Changes to a helical minibinder against a VOC domain protein

A glutamate on one of the target's strands places a negative charge among the methionines and other nonpolar residues of the binding site. The target is a VOC domain-containing protein from Eubacteriales, and the binder is a 75-residue design with three helices. Nothing here is measured: every structure and every effect on binding is a computed prediction.

Target sequence: MIIGIDHVGIAVKNLEKTLSLHRDVLGLEVKRDIMNIEDQKMRNVLIKVGDSSFEIMEPTDPASAVAKYIEAKGEGVQHISLKVDNIEETIARFKEKGIIFTSEKPLQYGNVKVIFAHPKSTGGILFEFCERAE

Starting binder: QEILSSDELFEMIKERLDEAIENDEDDPEALLEAVNEAVDEAEENLEESGDDDDDVWEFLEELRIAITTAMTRAN

Predicted complex (target, then binder):
Amino acid sequence: MIIGIDHVGIAVKNLEKTLSLHRDVLGLEVKRDIMNIEDQKMRNVLIKVGDSSFEIMEPTDPASAVAKYIEAKGEGVQHISLKVDNIEETIARFKEKGIIFTSEKPLQYGNVKVIFAHPKSTGGILFEFCERAE
Amino acid sequence: QEILSSDELFEMIKERLDEAIENDEDDPEALLEAVNEAVDEAEENLEESGDDDDDVWEFLEELRIAITTAMTRAN
């Protein structure tokens, strides 16, 4: 069952300008400072929003996936992550209802399991589903 | 590899993701590398076929972003 929004991924052209808006104007707290992901030519930062977060993503090279996304669709929400209490049950239930997942099983990294739905089955936005173990 | 339709490219990507997850279940860095290689192969196929389906290009780029960032949010 979906129990909340885990985070919203937001593609931007200028990370520092966007961070200044969120932190200095909106008064939001940085959850995790800027991280460089060099092999994917991008940077990101996590901003706490209640029990959820914004993930602000910036390209560092015109060839990056984030740069190509912005060129095609502009700055804005790139993906939405929904927190679920049981990812395997969620996959089975939503497949039955016509959701198209990008893999049969979730990816697991540390204490988090994640799976992605093809945007054509979720109204044009890439949805991520995640389960966090405590 | 031959030129593939949009549906065939999606199925290829899904197959490569399923293989990577099954083969690298306990090694997140190897999993991420295998996934990125699968996306690279799909993009190369699209470049050879020309620009006959912008939705597939957009999907591949969005998937690469989401997978990359998912691995950075652990912890």

That glutamate is the target's E55. Binder helix 3 initially lies across it and the neighbouring strands, while helix 1 follows the target loop around T102. Each trial changes binder residues in the parent sequence, meaning the best design so far.

Trial 1. F59Y is predicted to make binding weaker. The tyrosine, in helix 3, meets the target's T102, H118 and P119 just as the phenylalanine does. These contacts do not explain the loss, though the added hydroxyl may be costly to bury without a partner. F59 stays.

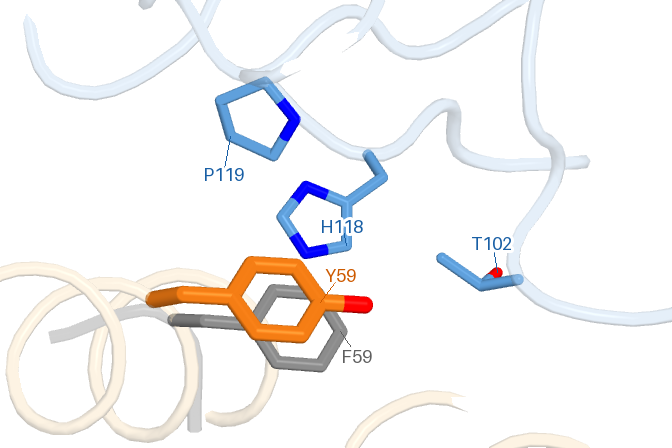
F59Y beside target T102, H118 and P119, with the old side chain gray, the new one orange and the target's residues blue. Each close-up shows one of several predicted models, with close polar atoms joined by dashes; the text counts only contacts that most of the models share.

Trial 2. The P28G variant is modelled as engaging the target far less strongly than the parent sequence does. P28, in helix 2, rests against target Y109, whereas the variant cannot be placed reliably on the target. Glycine removes the proline ring and frees the backbone, and either could unsettle this edge of the interface. P28 is kept.

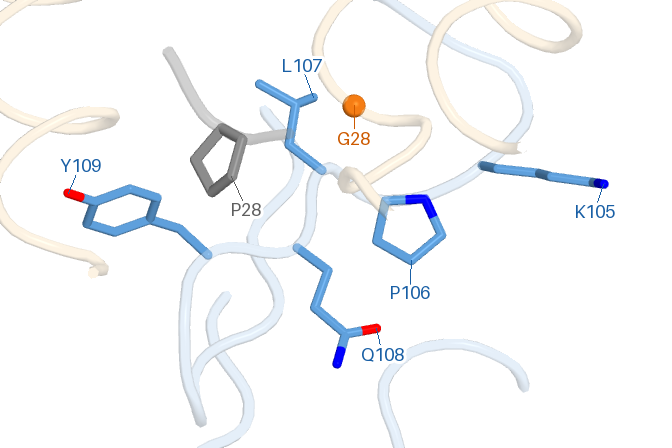
P28G near target L107, Q108 and Y109, with the variant laid onto the earlier design's pose.

Trial 3. Against the parent sequence, T69S/T72S likely wins on predicted binding. In helix 3, T69 presses against target M42, E55 and M57, while S69 instead hydrogen-bonds to E55. S72 keeps the threonine's backbone hydrogen bond to target R32, its hydrogen bond to N44 and its contact with I37, but loses M35. Binder T68 also reaches target M42. Shedding the methyl groups may let the helix settle with its hydroxyls better placed, although neither change is tested alone. Both are carried forward.

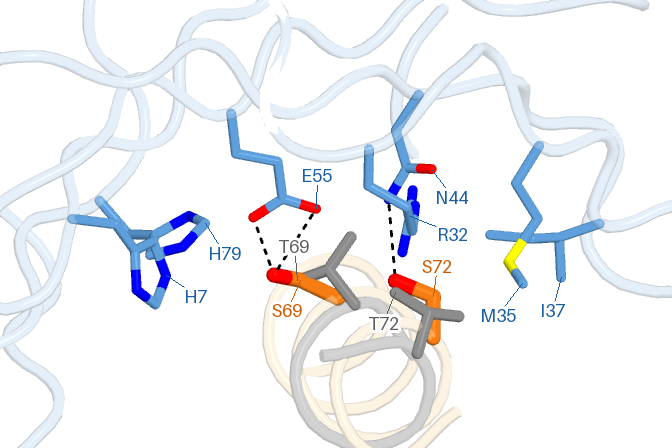
T69S/T72S among target R32, M35, I37, N44 and E55.

Trial 4. Given R64K, the variant is expected to roughly equal the parent sequence in binding the target. R64, in helix 3, lies against target A65, which the lysine only grazes. The positive charge is preserved, and the thinner contact seems to cost little in this background. The parent sequence keeps R64.

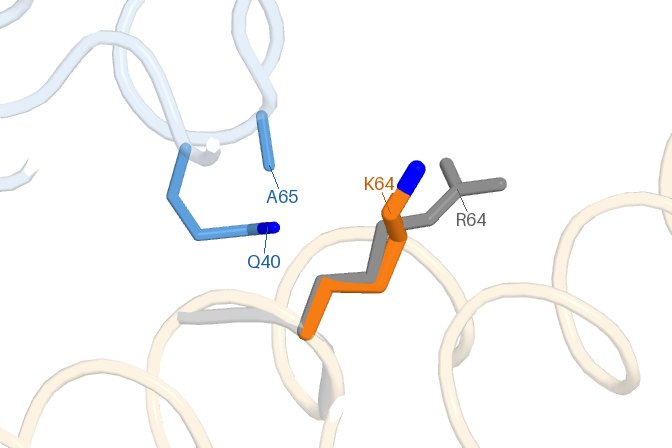
R64K near target Q40 and A65.

Trial 5. K14S makes predicted binding weaker. K14, in helix 1, runs along target T102, S103 and E104 and forms a salt bridge with E104. Serine hydrogen-bonds to the T102 backbone, and binder D18 gains a hydrogen bond to the backbone of target K105. These apparently do not repay the loss of the long side chain and its charge pair, and K14 stays.

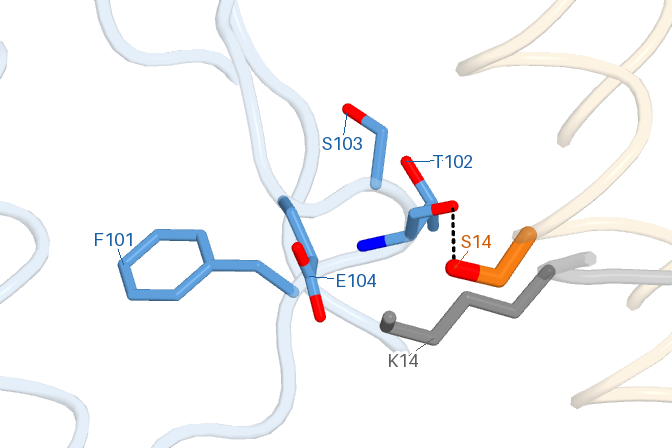
K14S beside target T102, S103 and E104.

Trial 6. The K14A/L17R variant is predicted to engage the target much less strongly than the parent sequence does. Both helix 1 residues normally touch target T102, and the variant has no dependable binding position. Alanine cannot pair with target E104, and arginine puts a bulky charge where leucine offers a nonpolar surface. Either or both could be responsible, and neither is kept.

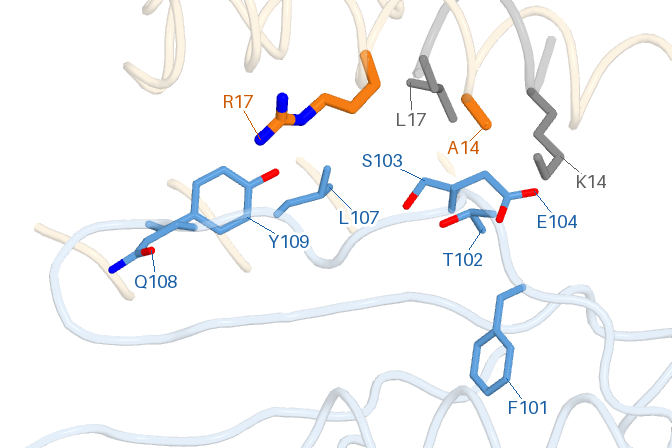
K14A/L17R with target F101 to E104 and L107 to Y109.

Trial 7. Compared with the parent sequence, K14R/F59Y likely loses on modelled binding. R14 still touches target T102, but gives up S103 and the E104 salt bridge and comes near the like-charged target K95. Y59 keeps the phenylalanine's partners. Since F59Y is already unfavorable alone, the arginine's share is uncertain, but a positive charge evidently does not guarantee the salt bridge. Both changes are dropped.

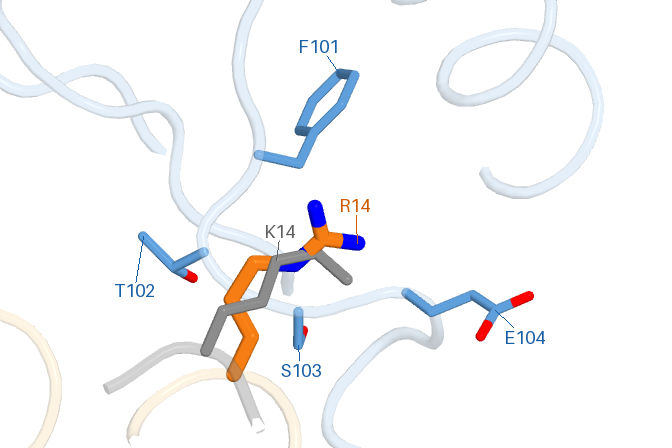
K14R beside target T102, S103 and E104.

Trial 8. With E37A, the variant is expected to surpass the parent sequence in binding the target. Neither side chain at this helix 2 position touches the target consistently. Elsewhere, binder D26 gains a hydrogen bond to the backbone of target G110, and the backbone of binder A70 gains one to target Y109, while binder P28 and L31 lose touch with Y109. The effect looks indirect, perhaps arising from alanine's preference for helices or from the removed charge. E37A joins the parent sequence.

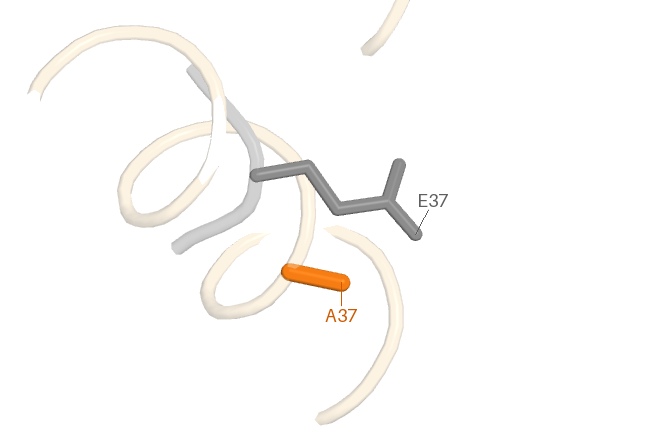
E37A, with no target residue close enough to be drawn.

Trial 9. E62D is computed to weaken binding. E62, in helix 3, leans on target Y69, forms a salt bridge with K73 and hydrogen-bonds to Q78. Aspartate keeps only the salt bridge. Binder E58 trades target A72 for a salt bridge with K73, and binder A66 loses target L126. The shorter acid probably cannot span all of glutamate's partners, so charge alone seems insufficient. E62 stays.

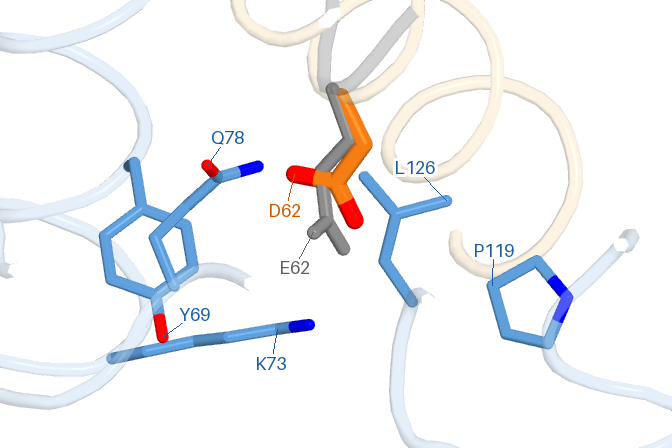
E62D with target Y69, K73 and Q78.

Trial 10. In the prediction, the E41T variant engages the target less strongly than the parent sequence does. This helix 2 position makes no lasting target contact before or after. Binder P28 regains target Y109, but the hydrogen bonds from binder D26 to target G110 and from binder N36 to target Q40 disappear, and binder D18 approaches the like-charged target E104. Threonine's branched side chain suits helices poorly and may shift the binder, though no direct contact explains the result. E41 is retained.

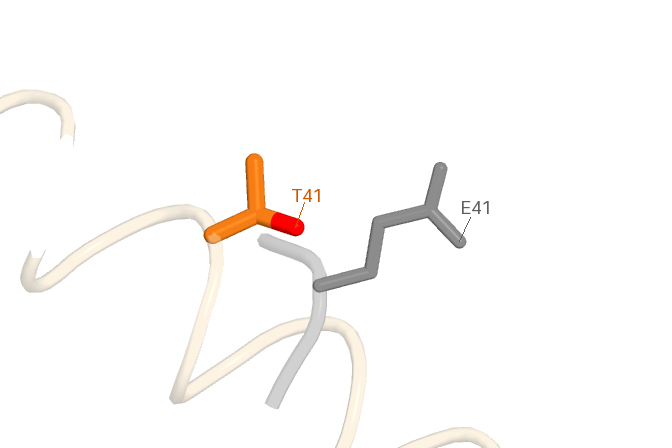
E41T, with no target residue near enough to appear.

Trial 11. Against the parent sequence, E58K likely loses by a wide margin on predicted binding. E58, in helix 3, touches target A72, and the lysine variant finds no trustworthy placement. The acid pairs with target K73 in the starting design, so reversing its charge plausibly brings repulsion. The change is discarded.

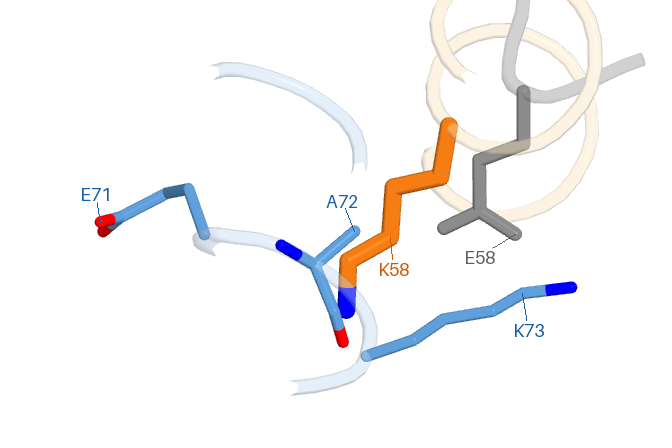
E58K near target E71, A72 and K73, with the variant laid onto the earlier design's pose.

Trial 12. Given D26Y/F59Q, the variant is expected to fall far short of the parent sequence in binding the target. D26, in the loop before helix 2, hydrogen-bonds to the backbone of target G110, and F59 covers target T102, H118 and P119. The variant's position on the target is too uncertain to assign contacts. Replacing a small acid with a large ring and an aromatic ring with a polar amide could each do harm. Neither is carried forward.

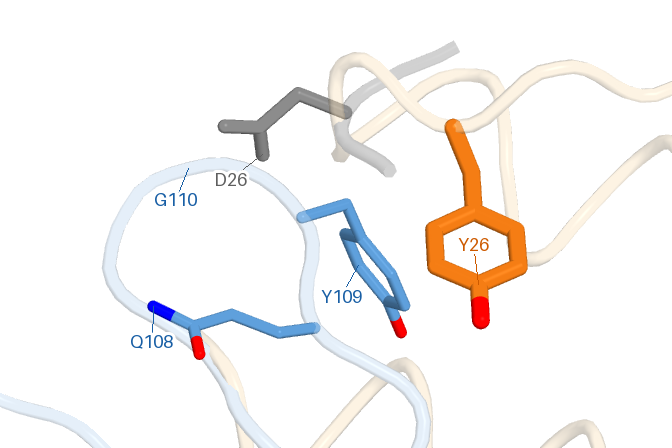
D26Y near target Q108, Y109 and G110, with the variant laid onto the earlier design's pose.

Trial 13. D26A makes modelled binding weaker. Alanine cannot make the aspartate's hydrogen bond to the target G110 backbone and has no stable target contact. Binder N36 and E62 also lose their hydrogen bonds to target Q40 and Q78, respectively, although binder L63 gains target F116 and binder A70 rests on Y109. The aspartate may help hold the whole binder in register, and it stays.

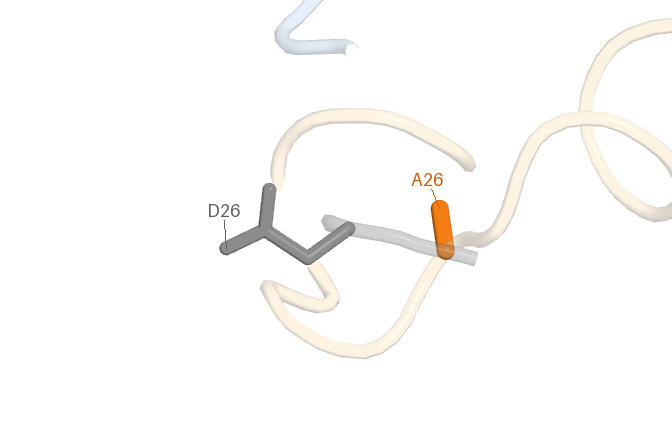
D26A, with the old binder laid onto the new pose and no target residue close enough to be drawn.

Trial 14. The M71Y variant is predicted to engage the target more strongly than the parent sequence does. M71, in helix 3, touches target Y109, whereas the tyrosine lies against target I37. Binder P28 and L31 return to Y109, and binder D26 adds contact with target Q108. Binder A70 loses its backbone hydrogen bond to Y109, and binder R73 leaves target L46. The ring may be covering nonpolar I37 while leaving Y109 to helix 2. M71Y is carried forward.

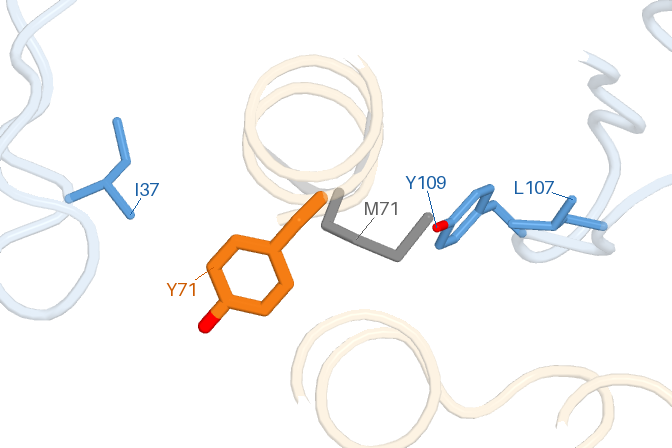
M71Y with target I37, L107 and Y109.

Trial 15. Set against the parent sequence, L32S likely loses on computed binding. L32, in helix 2, rests on target Q40, while serine merely brushes target Y109. Binder D26 loses target Q108 and G110, and binder N36 loses its hydrogen bond to Q40, despite new contacts for binder I21, L63 and Y71. Leucine's nonpolar bulk probably helps seat helix 2. L32 remains.

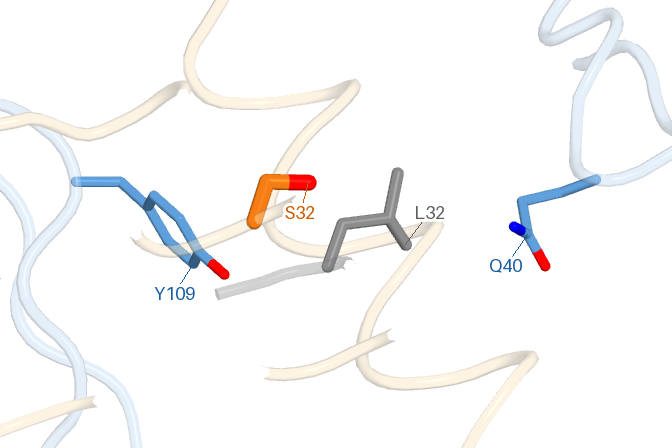
L32S near target Q40 and Y109.

Trial 16. With L17I, the variant is expected to about match the parent sequence in binding the target. Isoleucine keeps this helix 1 position's contact with target T102 and adds S103. Binder D18 gains a hydrogen bond to the backbone of target K105, while binder K14 loses close contact with target S103 and E104, and binder T68 with I37. Gains and losses seem to balance, so L17 stays.

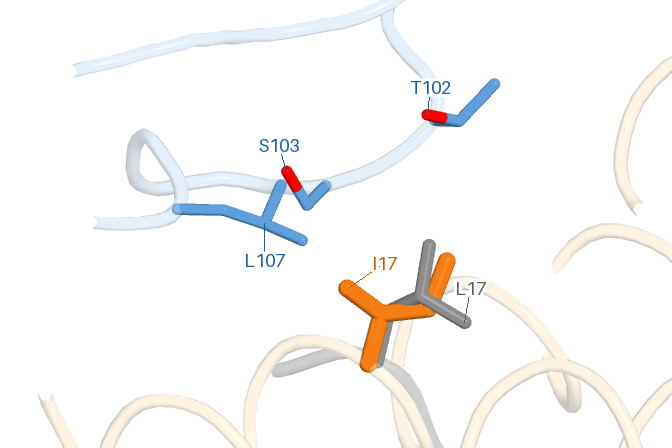
L17I beside target T102, S103 and L107.

Trial 17. R64K, applied to the current parent sequence, is predicted to make binding far weaker. Both side chains touch target A65, but binder D26 loses target Q108 and G110, and binder Y71 loses target I37. The same change is roughly neutral in trial 4, before E37A and M71Y, so its cost may depend on the arrangement that comes with them. The local contact does not explain the drop. R64 is kept.

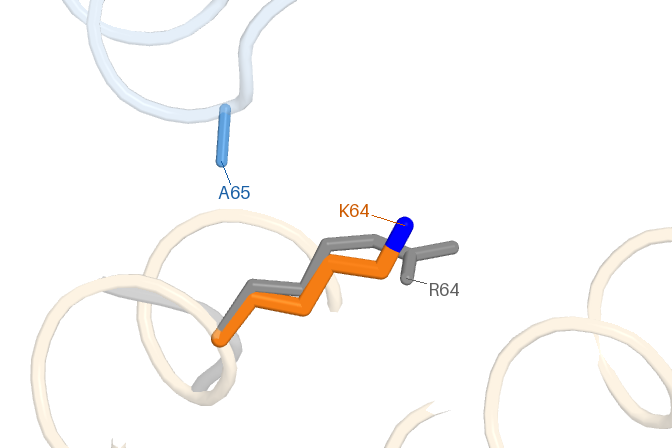
R64K beside target A65.

The best design is the one from trial 14, carrying E37A/T69S/M71Y/T72S. It is predicted to bind far better than the start, and its interface is modelled with confidence.

Final binder: QEILSSDELFEMIKERLDEAIENDEDDPEALLEAVNAAVDEAEENLEESGDDDDDVWEFLEELRIAITSAYSRAN

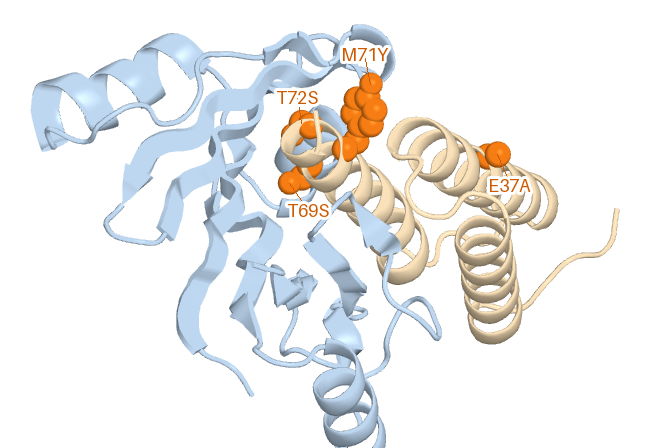
The whole final complex, with the target pale blue, the binder pale orange and the side chains that differ from the start as orange spheres.

The predictions favor a binder whose helix 3 carries the centre of the interface. Small hydroxyl side chains at 69 and 72, supported only as a pair, face target E55 and N44, and a tyrosine at 71 covers target I37. Binder I65, A66 and I67 supply untested nonpolar contacts around target M57, F116 and L126. Earlier in this helix, the preference is for phenylalanine at 59, an acid at 58, full-length glutamate at 62 near the target's K73 and Q78, and arginine at 64.

Along the target's T102 loop, the predictions favor lysine at binder position 14 to pair with target E104, and leucine or isoleucine at 17. Binder D26, P28 and L32 hold the edge at target G110, Y109 and Q40. Away from the contacts, alanine is preferred to glutamate at 37, and glutamate to threonine at 41. The changes to avoid, on these predictions, are shortening side chains at 14, 26, 32 or 62, placing glycine at 28, reversing the charge at 58 and adding polarity at 59. Even a conservative change that looks neutral in one background may be costly in another.